# Side-chain replacements in a nanobody directed at toxin RelE1

The site on RelE1, a toxin from Pseudomonadota, poses a problem of mixed chemistry. Its helices and a neighbouring strand place aliphatic and aromatic side chains among charged ones, most of them basic. A binder must cover the nonpolar surface while compensating any polar group that it strips of water.

Target sequence: MPRLIWSPAALWDVERLYRFLADKNPDAARRAAKSIREGMNILRDQPGAGRPVEDMEPEFREWFITFGDSGYVSLYRFDGETAVVLAVRHQREAGY

Starting nanobody: AVQLQASGGGFVQPGGSLRLSCAASGFTDSIPAIGWFRQAPGKEREFVSAISVASGRAYYADSVKGRFTISRDNSKNTVYLQMNSLRAEDTATYYCAAQEVFTPDVEEEYDYWGQGTQVTVSS

Predicted structure:
Amino acid sequence: MPRLIWSPAALWDVERLYRFLADKNPDAARRAAKSIREGMNILRDQPGAGRPVEDMEPEFREWFITFGDSGYVSLYRFDGETAVVLAVRHQREAGY
Amino acid sequence: AVQLQASGGGFVQPGGSLRLSCAASGFTDSIPAIGWFRQAPGKEREFVSAISVASGRAYYADSVKGRFTISRDNSKNTVYLQMNSLRAEDTATYYCAAQEVFTPDVEEEYDYWGQGTQVTVSS
């Protein structure tokens, strides 16, 4: 079963995203963080589910996580055994 | 195997202080946070405090802000909860827990749980 590992940068991103919502809507912040984790856990079973990233090497993929009317995009790398989450952003944020 | 060992509980009078410790071992990957939850008899387990490994930032439930302080030592293997100005309503079993993804006050997102330590505040 492929391993899913969170890089320090990705963990920092989830905390940043949580804090952004928590100031205005603590319940939404909690649901968003849960959705990100649950959405990424799908990659433990389906590490190839993400889409390729146009200007990156083939092992890099993006995975979209729906949340309300919007969502989050994660960048991860999969080498055939391990998926490493590299970054997480809101879909309306500029790149990585 | 992953182990979390909570200690430092005891009996104290109202207004007193206790310091809880959570020693973590057996982790092979980074863990993003260690937190404290508590459960009083007949109540649901509730969030108390958490500290992020990534940012070093502390998070507190409103009921304990200003009275409790969470900290982590330089080794990143032990987290402390300094509990001051204790009240009878702080009486509970205190559990430390660890999570892989940072969601400080969401109990369901903590993957590893310690056995708990009893804190009793009684006049």

Numbering is sequential along each chain and follows no antibody convention. All structures and binding outcomes described here are computational estimates, and none has been measured. Each variant is built on and compared with the running best, initially the starting nanobody.

(1) T103D, in CDR3, is expected to hurt. The threonine rests against target A33, whereas with aspartate the complex cannot be modelled reliably, so the cause is unclear. T103 stays.

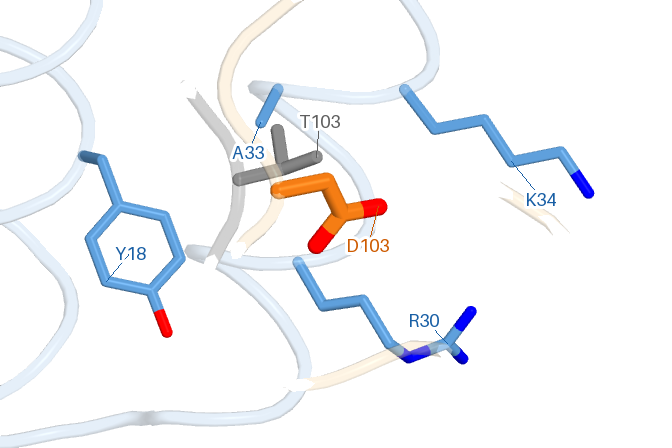
T103D beside target Y18, R30, A33 and K34, with the old side chain gray, the new one orange and target residues blue. The close-ups each come from a single predicted structure, whose polar contacts are dashed; the text follows the consensus of the predictions, so the two can differ.

(2) S55D, in CDR2, comes out behind in the prediction. Serine hydrogen-bonds to target E15, and the variant has no dependable docking geometry. Aspartate probably exchanges a hydrogen-bond donor for a charge that repels the glutamate.

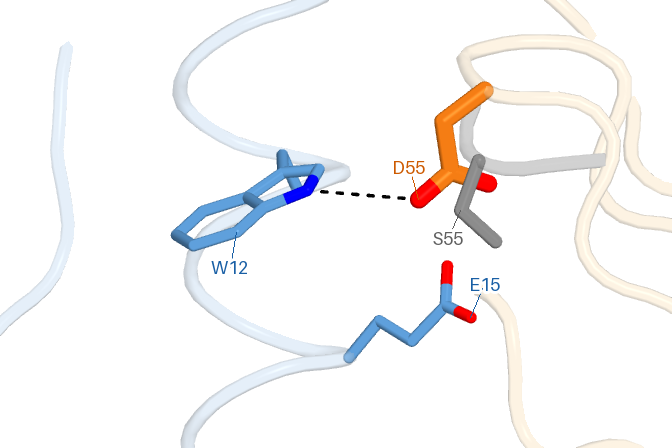
S55D with target W12 and E15.

(3) P32Y, in CDR1, leaves predicted affinity about the same. Proline touches target L11, and tyrosine also reaches V14. Elsewhere, binder F102 gains target Y18 and salt bridges rearrange, but binder V101 loses target W6 and V14. Gains and losses may cancel, and proline is retained.

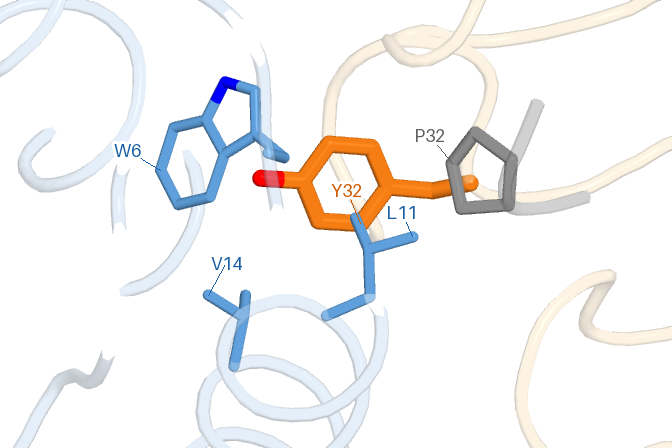
P32Y with target W6, L11 and V14.

(4) With R57K, in CDR2, predicted affinity is lower. The arginine lies against target R19 despite their like charges, while lysine yields no trustworthy complex. Flat guanidinium groups can stack, an arrangement that lysine may be unable to replace.

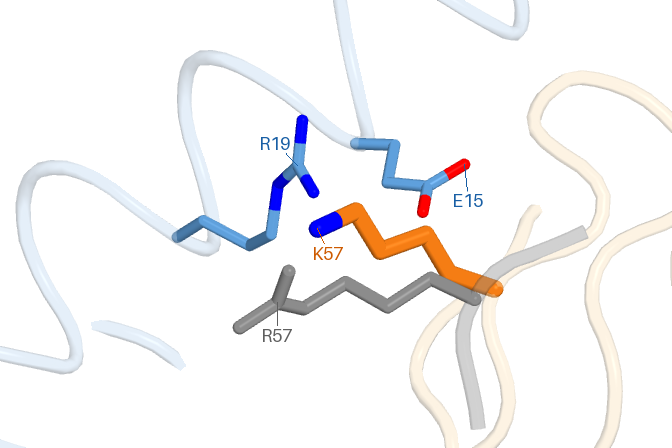
R57K with target E15 and R19.

(5) D29F, in CDR1, comes out level in the prediction and is not kept. Aspartate only grazes target R3 and I5, and phenylalanine finds no lasting partner, although binder F102 gains target Y18. In this setting the position seems to contribute little.

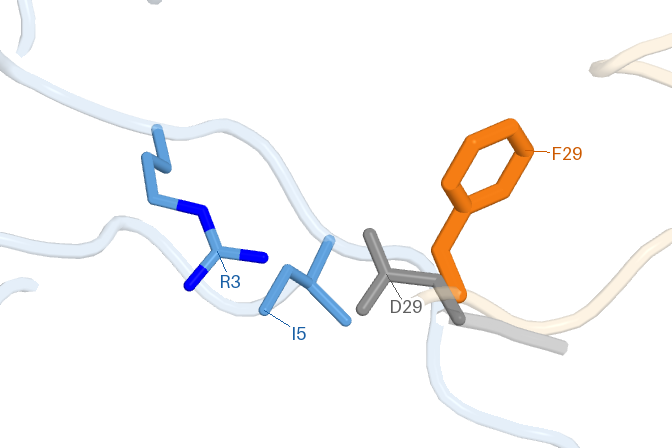
D29F with target R3 and I5.

(6) Together, the CDR2 replacements R57Q and Y59G are expected to hurt. They remove the arginine beside target R19 and the tyrosine that hydrogen-bonds to target E15. No reliable model results, and either loss could be responsible.

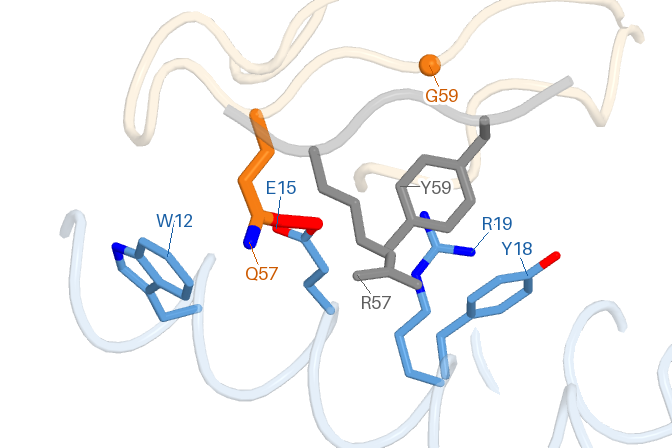
R57Q and Y59G with target W12, E15, Y18 and R19.

(7) P32L in CDR1 with Y59R in CDR2 falls behind in the prediction. The original residues meet target L11 and E15 respectively, but the variant cannot be placed with confidence. Losing the tyrosine's hydrogen bond is a possible cause shared with variant 6, though neither variant isolates it.

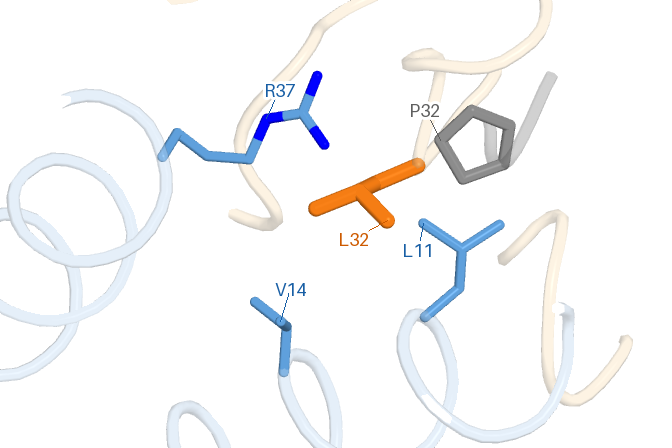
P32L with target L11, V14 and R37.

(8) P32F in CDR1 with V106T in CDR3 comes out far ahead in the prediction. Phenylalanine covers target W6, L11 and V14, where proline reaches only L11, and threonine hydrogen-bonds to target R30, which valine merely touches. Binder V101 shifts from target W6 and V14 to A33, while binder A54 and F102 gain target W12 and Y18 respectively. Fuller burial of the nonpolar patch and a polar partner for the arginine are both plausible causes, and their shares cannot be separated. This variant becomes the running best.

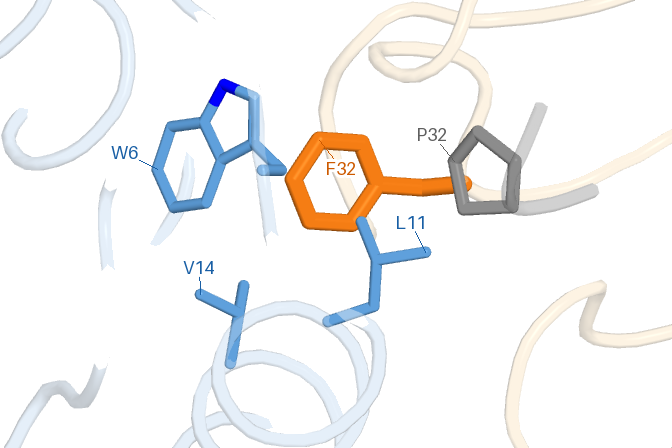
P32F with target W6, L11 and V14.

(9) A54L, in CDR2, makes predicted affinity much lower. Alanine sits against target L11 and W12, and leucine gives no credible complex. The space probably accommodates a methyl group but not a bulky branched chain.

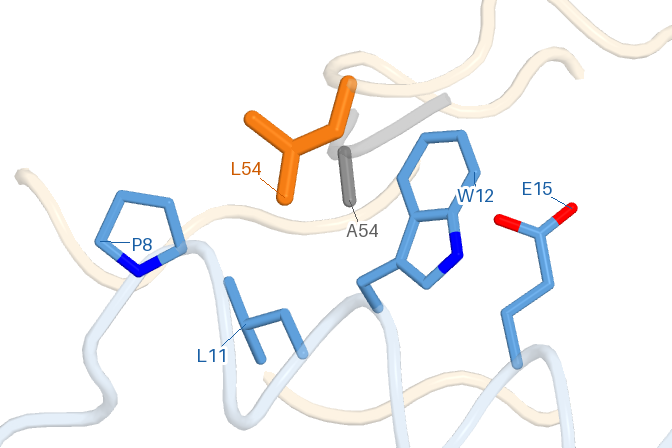
A54L with target P8, L11, W12 and E15.

(10) T103D, repeated in CDR3 of the new running best, is expected to help. Threonine here contacts target Y18 and A33; aspartate keeps both and adds target R30. Its charge plausibly suits that basic neighbour, although no salt bridge appears. The contrast with variant 1 suggests that the replacements of variant 8 alter how this loop sits. D103 is carried forward.

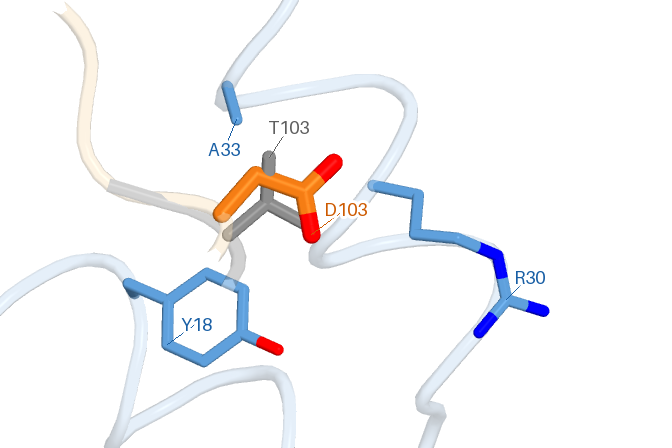
T103D with target Y18, R30 and A33.

(11) D103T with E107A, both in CDR3, comes out behind in the prediction. The restored threonine touches target R30 but loses Y18 and A33, and binder E109 loses a backbone hydrogen bond with target R37. Neither residue at binder position 107 has a steady contact. Given variant 10, the reversal is the likelier cause, though removing a second negative charge may also matter.

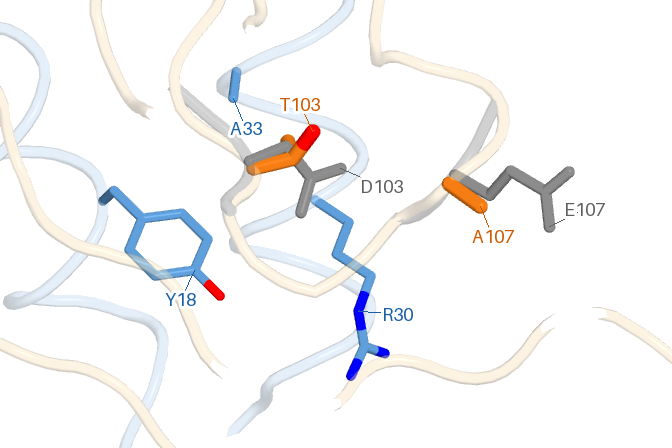
D103T and E107A with target Y18, R30 and A33.

(12) Predicted affinity is lower with D29I, in CDR1. In the running best, the aspartate now forms a salt bridge with target R3 and touches I5. Isoleucine keeps only the I5 contact, and binder S30 loses its hydrogen bond to the backbone of target L4. These polar losses probably explain the decline.

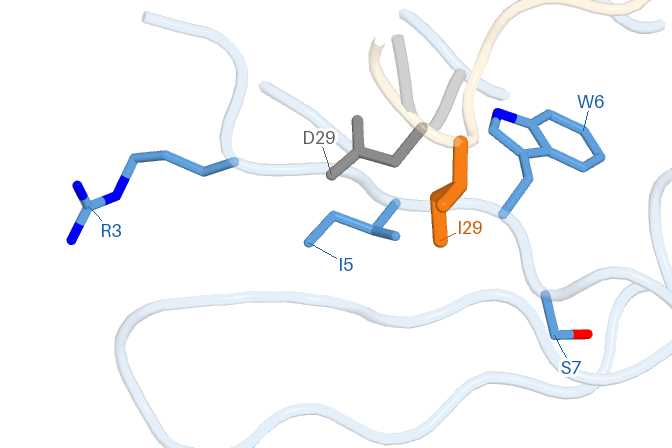
D29I with target R3, I5, W6 and S7.

(13) V101I, in CDR3, is expected to make little difference. Isoleucine preserves valine's contacts with target A33 and R37 and adds I36, while binder D103 gains a hydrogen bond to target Y18. The contacts do not explain why these additions bring no benefit. Valine stays.

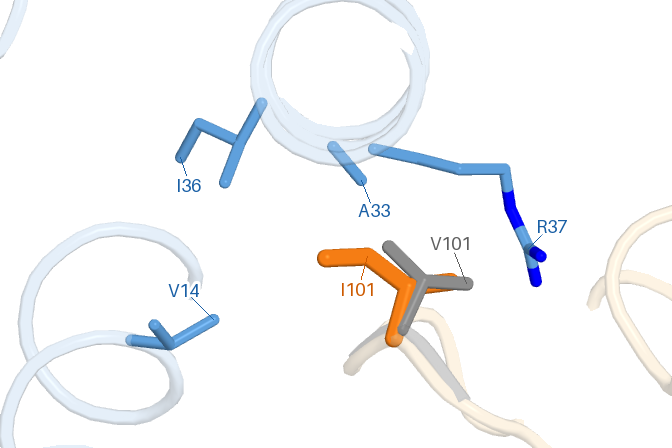
V101I with target V14, A33, I36 and R37.

(14) F102N, in CDR3, falls far behind in the prediction. The phenyl ring lies against target E15 and Y18, and with asparagine no convincing arrangement emerges. A small amide presumably cannot replace that broad contact with the helix.

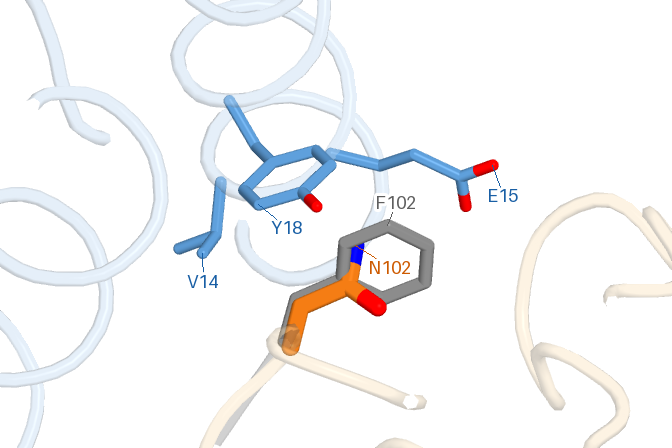
F102N with target V14, E15 and Y18.

(15) With D111Y, in CDR3, predicted affinity is essentially unchanged. The aspartate's salt bridge to target R37 disappears, and tyrosine makes no persistent contact. Binder E109 loses its backbone hydrogen bond with target R37, while a new bond between the backbones of binder D29 and target W6 may compensate. The replacement is not adopted.

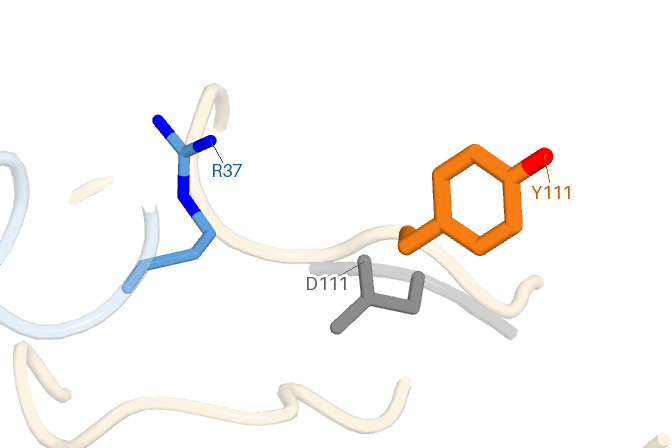
D111Y with target R37.

(16) D29F in CDR1 with T106V in CDR3 is expected to hurt greatly. Beforehand, D29 pairs with target R3 and touches I5, whereas T106 by now only brushes target R30. The variant gives no reliable structure. Losing the salt bridge, which was not at stake in variant 5, may matter, but a role for the threonine cannot be excluded.

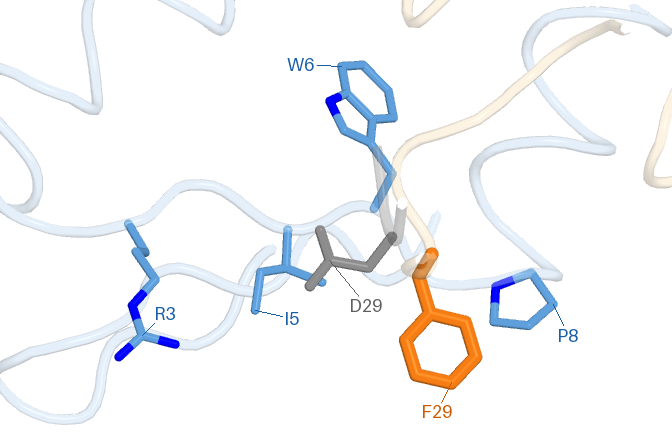
D29F with target R3, I5, W6 and P8.

(17) S30N, in CDR1, gives higher predicted affinity. Serine hydrogen-bonds to the backbone of target L4; asparagine bonds to the backbones of both L4 and W6 and also rests against W6. Binder E100 regains a salt bridge with target R44. An amide, able both to donate and to accept hydrogen bonds, appears well matched to this strand. The replacement is kept.

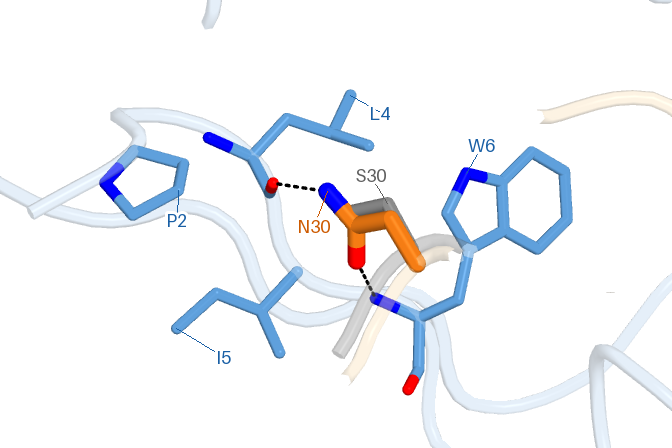
S30N with target P2, L4, I5 and W6.

Variant 17 is the best design overall. It carries S30N, P32F, T103D and V106T and comes out far ahead of the starting nanobody in the prediction, with a confidently modelled interface.

Final sequence: AVQLQASGGGFVQPGGSLRLSCAASGFTDNIFAIGWFRQAPGKEREFVSAISVASGRAYYADSVKGRFTISRDNSKNTVYLQMNSLRAEDTATYYCAAQEVFDPDTEEEYDYWGQGTQVTVSS

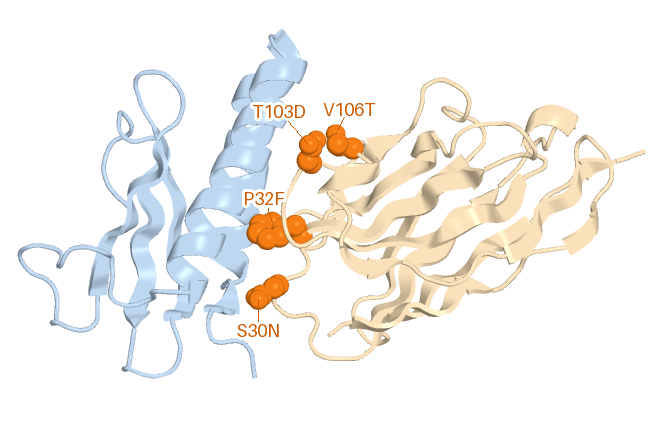
The final complex, with the target pale blue, the binder pale orange and side chains that differ from the start as orange spheres.

The predictions favor a binder with aromatic packing surrounded by well-placed polar groups. Binder F32 covers target W6, L11 and V14, although its benefit is seen only together with T106, and tyrosine alone at position 32 is neutral. Binder F102 and P104 lie against target Y18, and a small residue at binder position 54 fits beside target L11 and W12. Target E15 is served by the hydroxyls of binder S52, S55 and Y59, and the target strand by an amide at binder position 30. Acidic CDR3 residues face the target's arginines: E100 meets R44, E109 and the apparently dispensable D111 meet R37, and D103 lies by R30, helping only in the design that already has F32 and T106.

The predictions disfavor bulk at binder position 54, negative charge at 55, lysine for arginine at 57 and a small polar residue at 102. They also disfavor a hydrophobic replacement for binder D29 when it pairs with target R3. Added contacts alone do not ensure a predicted gain, and the value of a replacement can reverse when other parts of the interface change.